Engineer: The target is a MerR family transcriptional regulator from Bacillota: MVKVGEFSRKSGLSIDTVRYYEKLGLLKPDRSRSRVKNYSEADLEQVKIIIALKKFNLSLQDIQKMFELDRRYDDKNITEAEKFDVITELKFILDKAYAEVLTTENQIKITKAKLEKSINKVNKSLENGGKLI

The starting nanobody, numbered sequentially, is: QVQLQESGGGLVQAGGSLRLSCTASGRLLFIMAMGWFRQAPGKDREFVAAISLTSDSKDNAGSVKGRFTISRDNAKNTVYLQMNSLKPEDTAVYYCAAGLSSYNTRSPDNAYWGQGTQVTVSS

Folding the sequences together gives this model.
């Protein structure tokens, strides 16, 4: 158990980011023993998962939903029908993120091609004493 | 917390077969890969096999390729290591591992580990 300053250093998150995740319910520090917030190894694990999911281009709102889905899936009383529903909703979140990644990839390809054309024009200008041709 | 429970280890004669099982609990939607490592006495822990849970990609160490097969049963949250044509040099403690990285199954960074199961292959 550590206080927010050490947790910030261990997690790589700023103190402001730690507080923001607490506001969103993504972190739930222990206050049962004192007024001071204490962070556990489980809280550090939670941050590692959040960081990994953000690399998949997931919003914090989608990450919140994924943690809700995880809690439902881990329920020892979950039915097979409920498991199917959880996985279906997870698929929807991931499909949306993947479609956004594909859109971004296409925009990067277009921007790269436009830059290549502009650089070629500038290079020809430099070969011609700085005059545009 | 992710917890991993291995089973299926034991004593077997050279040329024999064993199937190891590893059942995961906790954080199941965030586990992207599972695999097996082993450690013989006096040696470093080494990679054996891994399976991606997102793409069904598999990877085996060269020393066990063709003899060991990794598989999974998503309904049981379980991965299996089918070990055929066992040799005395396969004797080790076999550890189940799970992690968030399907692309780096050979590295234990951020991996969750089981307690291990002993496999002993007699000559």
């Amino acid at each position: 158990m550590v206080k927010v300053g050490e947790f910030s250093r261990k997690s790589g998150l700023s103190i402001d980011t730690v507080r923001y995740y607490e506001k969103l319910g993504l972190l739930k520090p222990d206050r049962s023993r004192s007024r001071v917030k204490n962070y556990s190894e489980a809280d550090l694990e939670q941050v590692k998962i959040i960081i990994a999911l953000k690399k998949f281009n997931l919003s914090l709102q989608d990450i919140q939903k994924m943690f809700e889905l995880d809690r439902r899936y881990d329920d020892k009383n979950i039915t097979e029908a409920e498991k199917f529903d959880v996985i279906t909703e997870l698929k929807f979140i991931l499909d949306k993120a993947y479609a956004e990644v594909l859109t971004t990839e296409n925009q990067i390809k277009i921007t790269k091609a436009k830059l290549e054309k502009s650089i070629n024009k500038v290079n020809k200008s430099l070969e011609n004493g700085g005059k545009l041709i | 917390q992710v917890q991993l429970q291995e089973s299926g280890g034991g004593l077997v004669q050279a040329g024999g077969s064993l199937r190891l099982s590893c059942t995961a609990s906790g954080r199941l939607l965030f586990i992207m890969a599972m695999g097996w490592f082993r450690q013989a006495p006096g040696k470093d822990r080494e990679f054996v096999a891994a399976i991606s849970l997102t793409s069904d990609s598999k990877d085996n160490a060269g020393s066990v390729k063709g003899r060991f097969t990794i598989s999974r049963d998503n309904a049981k949250n379980t991965v299996y290591l089918q070990m055929n044509s066992l040799k005395p040099e396969d004797t080790a403690v076999y550890y189940c591992a799970a992690g968030l990285s399907s692309y780096n199954t050979r590295s234990p960074d951020n991996a969750y580990w089981g307690q291990g199961t002993q496999v002993t292959v007699s000559s």

All structures and outcomes here are computed, not measured.

With Gly26Pro, Leu28Ile, Leu100Asp and Tyr112Arg, does the binder attach better?

Analyst: No, it is predicted to attach less well, with no reliable pose. In the reference, CDR1's Leu28 touches target Asp70 and Tyr73, while CDR3's Leu100 meets target Ile49 and Ala52. Aspartate may suit that nonpolar patch poorly, but no substitution is isolated.

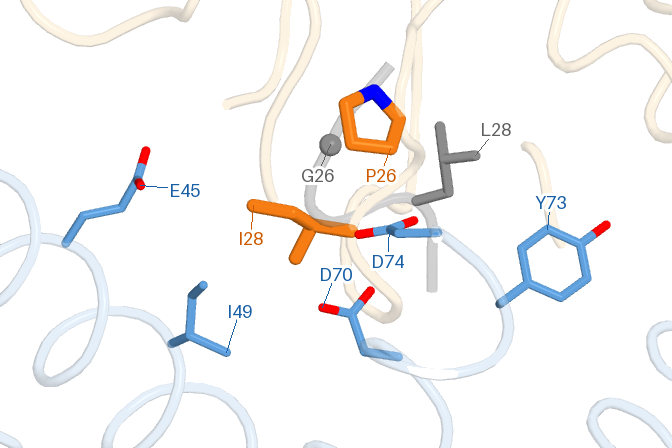
Leu28Ile and Gly26Pro overlaid on the earlier pose near target Asp70, Tyr73 and Asp74, with old side chains gray, new ones orange and target residues blue. In every panel, a dashed line is a polar contact in that particular model; the text goes by what most predictions agree on, which may be fewer bonds.

Engineer: How does binding shift, if at all, with Arg27Leu?

Analyst: Predicted binding shifts downward, and the placement becomes uncertain. CDR1's Arg27 makes a salt bridge with target Asp70 and a hydrogen bond with target Gln46. Leucine's side chain can supply neither, which probably explains the loss.

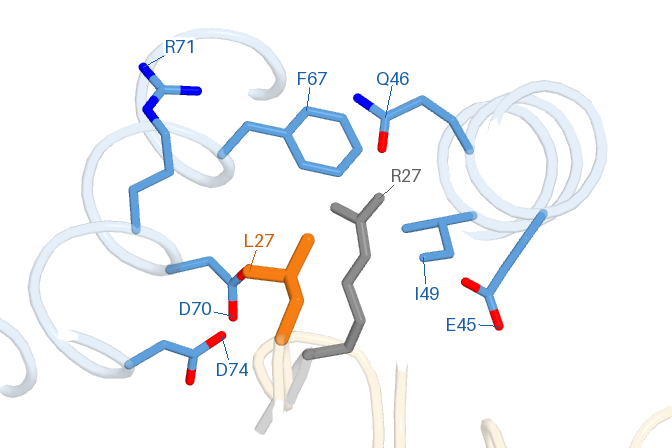
Arg27Leu overlaid on the earlier pose near target Gln46 and Asp70.

Engineer: Do Arg27Lys, Leu28Ile and Leu100Phe damage the interface?

Analyst: Yes, modelled binding suffers, with no convincing complex. Lysine keeps the charge but offers less reach and fewer hydrogen bonds than arginine, though either other substitution could be responsible.

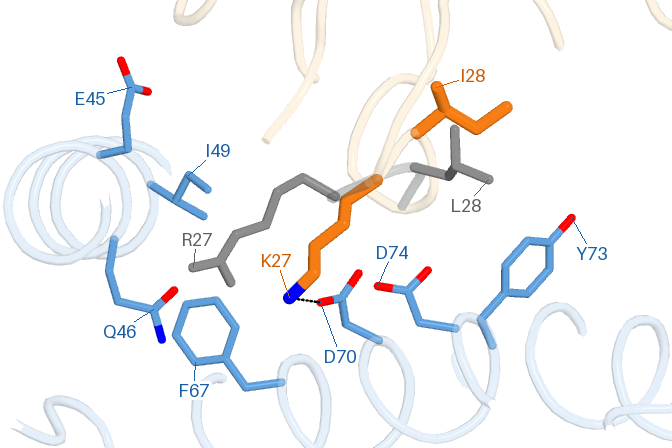
Arg27Lys and Leu28Ile near target Gln46, Asp70 and Tyr73.

Engineer: My budget covers only improvements. Does Arg27Thr with Leu28Lys and Phe30Leu qualify?

Analyst: It doesn't; expected binding goes down and the pose is unresolved. CDR1's Phe30 normally rests against target Ile49, Leu53, Met66 and Phe67. Leucine may underfill that hydrophobic patch, but the arginine's salt bridge is sacrificed too.

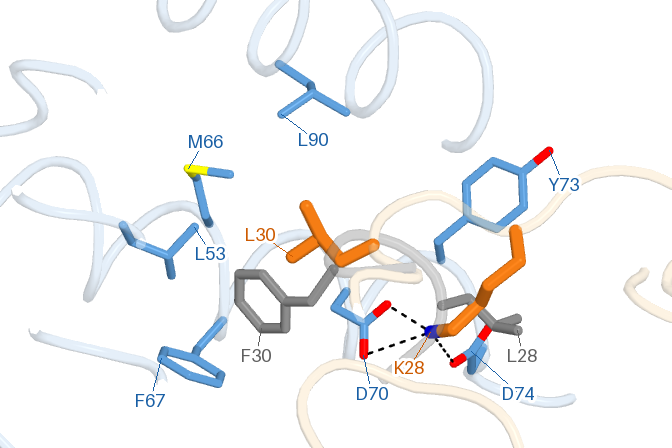
Phe30Leu and Leu28Lys near target Leu53, Met66, Phe67 and Tyr73.

Engineer: Does the binder attach better after Tyr112Phe?

Analyst: Yes, it is predicted to attach better, and this becomes the reference. The CDR3 ring gives up its hydrogen bond to target Glu45, still leans on that residue, and reaches target Ile49. Binder Gln1, Val2 and Arg27 now engage the glutamate, perhaps compensating for the missing hydroxyl.

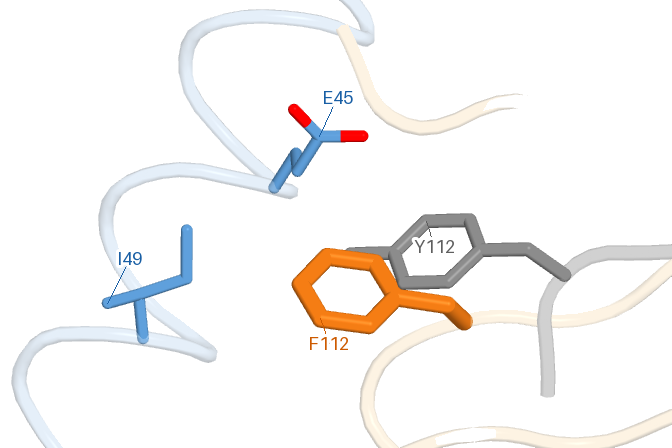
Tyr112Phe beside target Glu45 and Ile49.

Engineer: Which way does Ala111Glu move binding?

Analyst: Computed binding hardly moves, so the reference stays. This CDR3 alanine grazes target Lys48. Glutamate reaches target Ala52, but binder Arg27 loses a backbone hydrogen bond to target Asp74, possibly offsetting that gain.

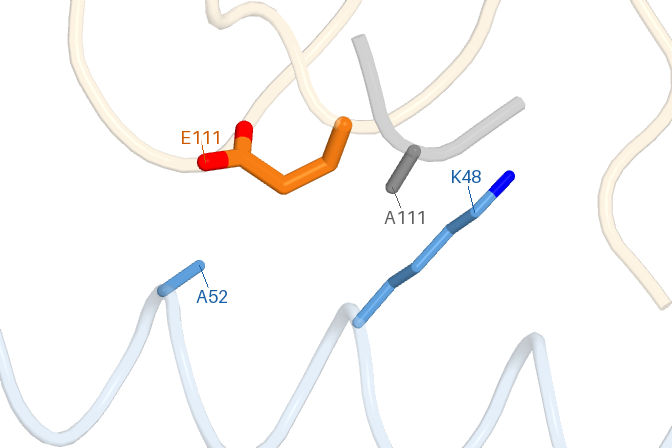
Ala111Glu beside target Lys48 and Ala52.

Engineer: Does Phe112Asn harm the interface?

Analyst: Yes, predicted binding suffers badly, leaving no dependable pose. Small, polar asparagine presumably cannot replace the ring's packing against target Glu45 and Ile49.

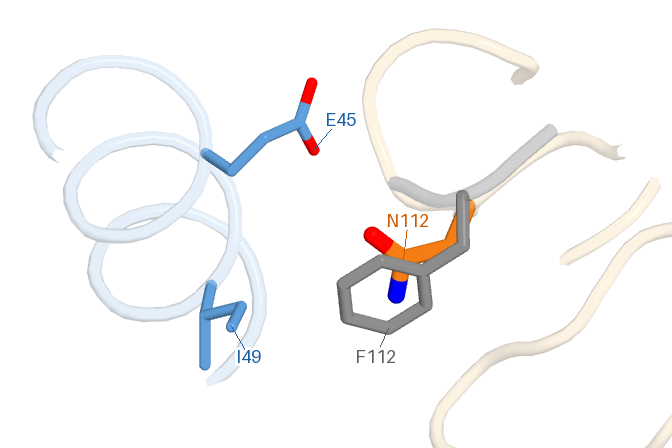
Phe112Asn near target Glu45 and Ile49.

Engineer: Does Leu29Ile with Ser101Asp and Asn110Tyr qualify as an improvement?

Analyst: It qualifies; modelled binding goes up, and all three carry forward. CDR1's Ile29 keeps leucine's contacts with target Leu69 and Tyr73 and adds Asp70 and Leu90, suggesting a snugger fit. In CDR3, Tyr110 gains a backbone hydrogen bond to target Lys48, while Asp101 makes no lasting contact. The recently gained contacts with target Glu45 disappear, and credit cannot be apportioned.

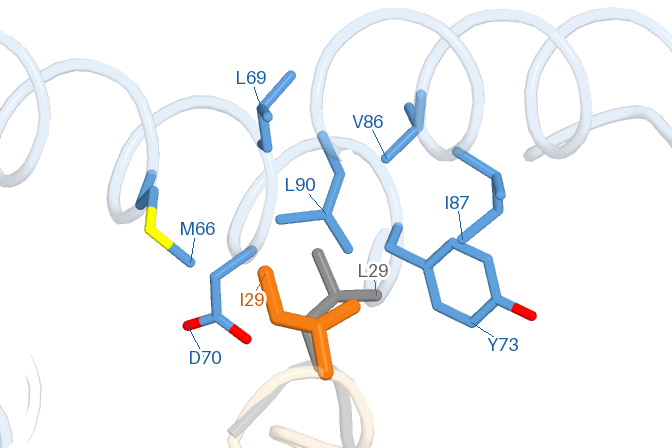
Leu29Ile among target Leu69, Asp70, Tyr73 and Leu90.

Engineer: Is attachment better with Ile31Leu?

Analyst: No, it is predicted to be far weaker, with no settled placement. Binder Ile31 has no steady target contact, so contacts don't explain this. Its branched side chain might help shape CDR1.

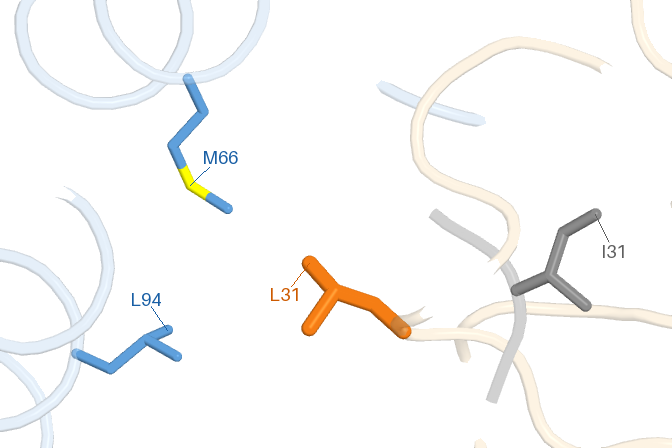
Ile31Leu with target Met66 and Leu94.

Engineer: How does binding shift with Arg27Lys, Phe30Leu, Leu100Arg and Tyr110Ile?

Analyst: It drops sharply in the prediction, and no trustworthy pose emerges. Arg100 puts a charge where leucine meets target Ile49, Ala52 and Leu53, while CDR1 loses its arginine and aromatic ring. Any of these could contribute.

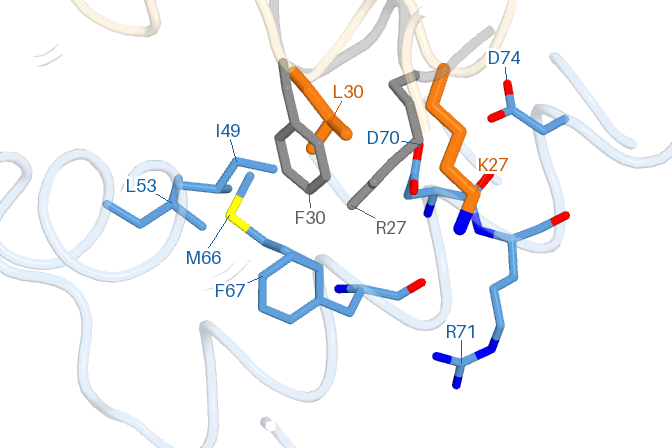
Arg27Lys and Phe30Leu overlaid on the earlier pose near target Ile49, Phe67 and Asp70.

Engineer: Do Ile29Phe, Ala111Asp and Phe112Tyr damage the interface?

Analyst: Yes, computed binding suffers greatly, and the pose shifts. Phe29 takes over the target patch around Met66 and Phe67 that binder Phe30 occupied, suggesting a displaced loop. Asp111 loses alanine's contact with target Lys48, and Tyr112 trades packing for a hydrogen bond to target Glu45.

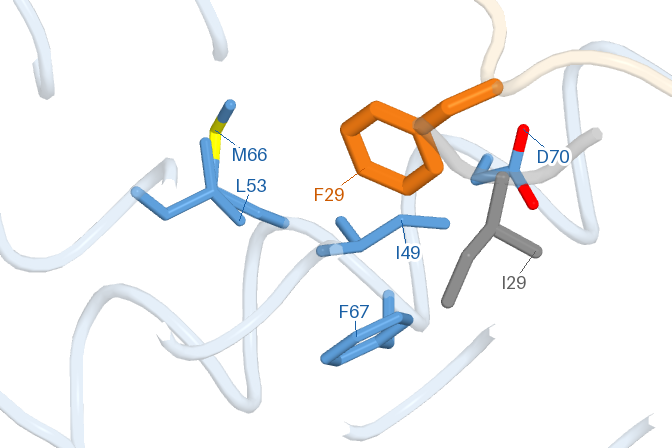
Ile29Phe near target Ile49, Leu53, Met66 and Phe67, with the old binder overlaid on the new pose.

Engineer: Is Ile29Leu with Leu100Phe and Phe112Tyr worth my budget?

Analyst: It isn't; expected binding falls steeply. Leu29 loses target Leu69 and Leu90, and Phe100 exchanges target Ile49 and Leu53 for Phe56, while Tyr112 keeps the ring's contacts. Poorer hydrophobic fit is a plausible cause.

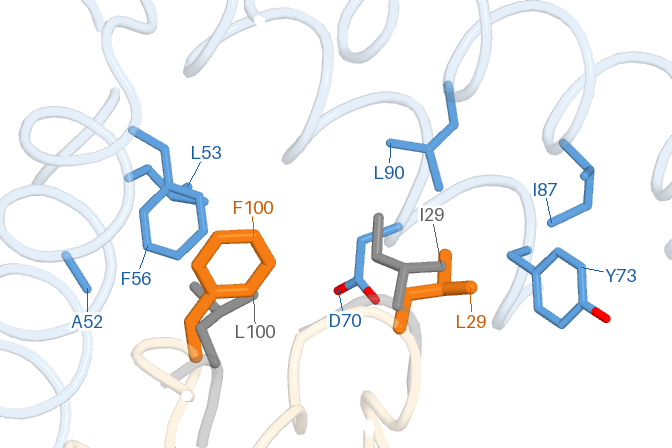
Ile29Leu and Leu100Phe near target Ala52, Phe56, Tyr73 and Leu90.

Engineer: Does the binder attach better after Met32Gln?

Analyst: No, it is predicted to attach about as before, so methionine stays. Neither side chain at this CDR1 position steadily touches the target, and small gains and losses elsewhere apparently balance.

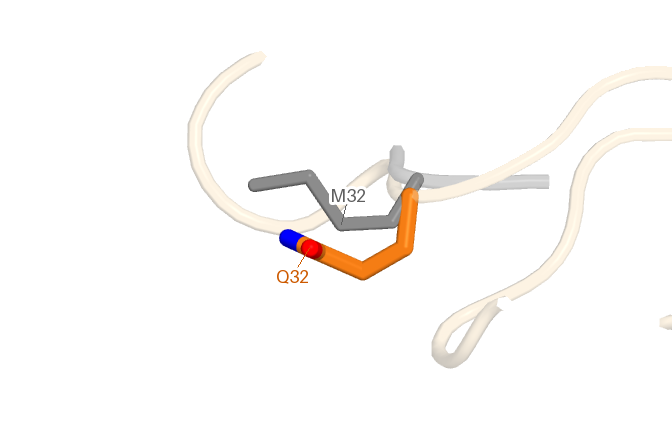
Met32Gln, with no target residue close enough to draw.

Engineer: What does Gly26Tyr do to binding?

Analyst: Modelled binding shifts far downward. CDR1's glycine only brushes target Asp74, whereas tyrosine lies against it and hydrogen-bonds to target Asp70. However, binder Arg27 loses its bonds to target Asp70 and Gln46. A neutral hydroxyl may be a poor replacement for that salt bridge.

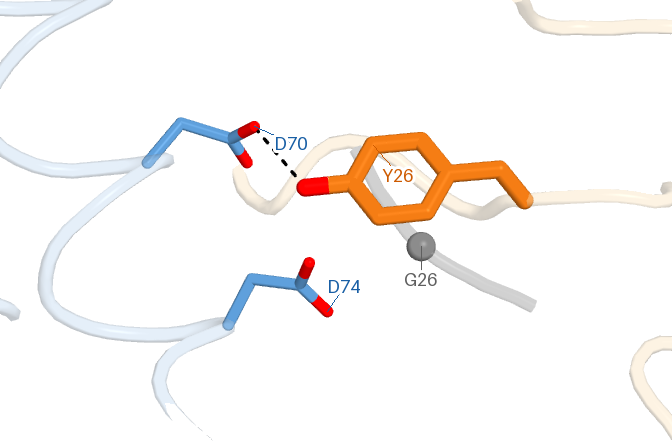
Gly26Tyr beside target Asp70 and Asp74.

Engineer: Do Phe30Glu, Asp109Gln and Phe112Leu hurt the interface?

Analyst: Yes, predicted binding suffers severely, with no credible arrangement. Two packing rings go at once, and Glu30 would bring negative charge to a hydrophobic patch beside target Asp70. Binder Asp109 only skims target Lys48, so it seems a less likely cause.

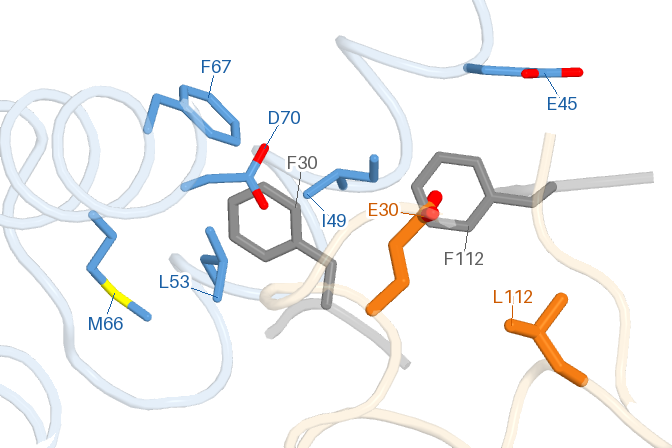
Phe30Glu and Phe112Leu near target Ile49, Phe67 and Asp70.

Engineer: Does Arg27Phe with Leu100Tyr and Ala111Thr count as an improvement?

Analyst: It doesn't; computed binding plunges and the pose is in doubt. Phenylalanine cannot form arginine's salt bridge with target Asp70, and tyrosine may crowd the site around target Ala52. Their effects cannot be separated.

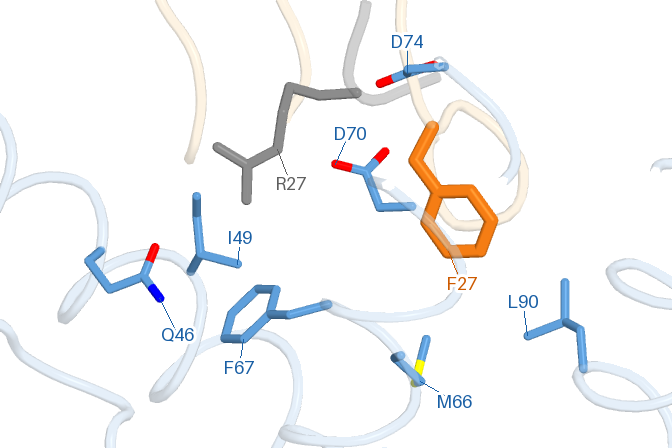
Arg27Phe near target Gln46, Asp70 and Asp74.

Engineer: Does the binder attach better with Gly26Arg, Leu28Thr, Asp56Gly and Ala111Glu?

Analyst: Yes, it is predicted to attach better, making this the reference. Arg26 takes over the salt bridge to target Asp70, which Thr28 also hydrogen-bonds, while binder Arg27 moves to target Tyr73. Unlike tyrosine at 26, arginine preserves the charge pairing, which may matter. Glu111 lies against target Lys48, Ile49 and Ala52, though alone it was neutral earlier. CDR2's Gly56 makes no steady contact. The gain belongs to the set.

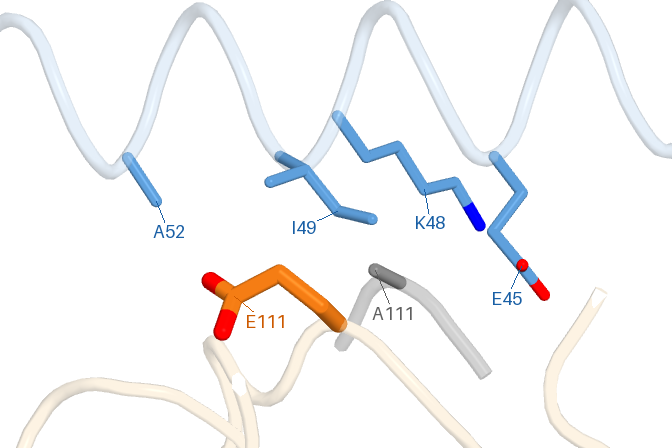
Ala111Glu beside target Lys48, Ile49 and Ala52.

Engineer: How does binding shift with Arg26Gln, Phe30Gln, Leu100Ile and Glu111Met?

Analyst: It shifts far downward in the prediction, without a well-defined pose. Gln26 removes the charge facing target Asp70, and Gln30 puts a polar group on the hydrophobic patch. Both are plausible causes, though the CDR3 substitutions may contribute.

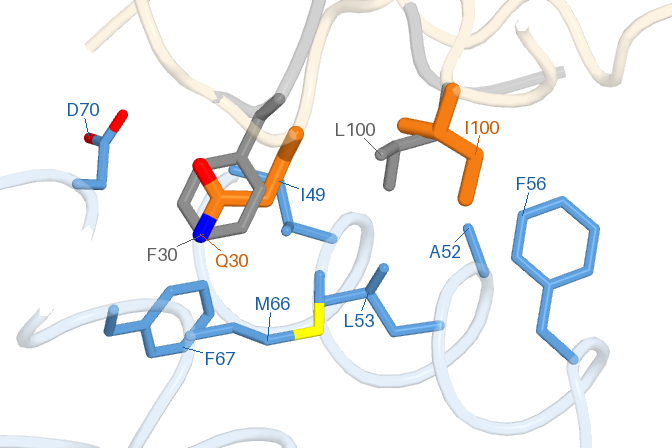
Phe30Gln and Leu100Ile near target Leu53, Phe56, Met66 and Phe67.

Engineer: Which design is best overall?

Analyst: It carries Gly26Arg, Leu28Thr, Leu29Ile, Asp56Gly, Ser101Asp, Asn110Tyr, Ala111Glu and Tyr112Phe, and is predicted to bind far better than the start, with a confidently modelled interface: QVQLQESGGGLVQAGGSLRLSCTASRRTIFIMAMGWFRQAPGKDREFVAAISLTSGSKDNAGSVKGRFTISRDNAKNTVYLQMNSLKPEDTAVYYCAAGLDSYNTRSPDYEFWGQGTQVTVSS

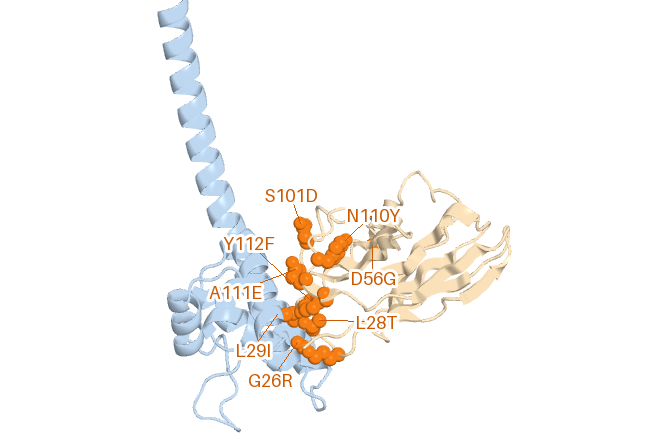
The final complex, with the target pale blue, the binder pale orange and substituted side chains as orange spheres.

Engineer: What does this target want from a binder?

Analyst: The predictions favor hydrophobic packing on its helices, plus an arginine paired with target Asp70, from binder position 27 or 26, with Thr28 hydrogen-bonding alongside. For packing, they favor binder Ile29 against target Leu69, Tyr73 and Leu90; Phe30 against target Ile49, Leu53, Met66 and Phe67; Leu100 against target Ala52, Leu53 and Phe56; and Phe112 against target Glu45 and Ile49. Support for Thr28, Ile29, Phe30 and Leu100 comes from contacts and combined substitutions only.

They disfavor losing that salt bridge, placing polar or charged side chains at binder positions 30, 100 or 112, and enlarging 29 or 100 to aromatics. They also favor retaining binder Ile31, despite its lack of steady target contact.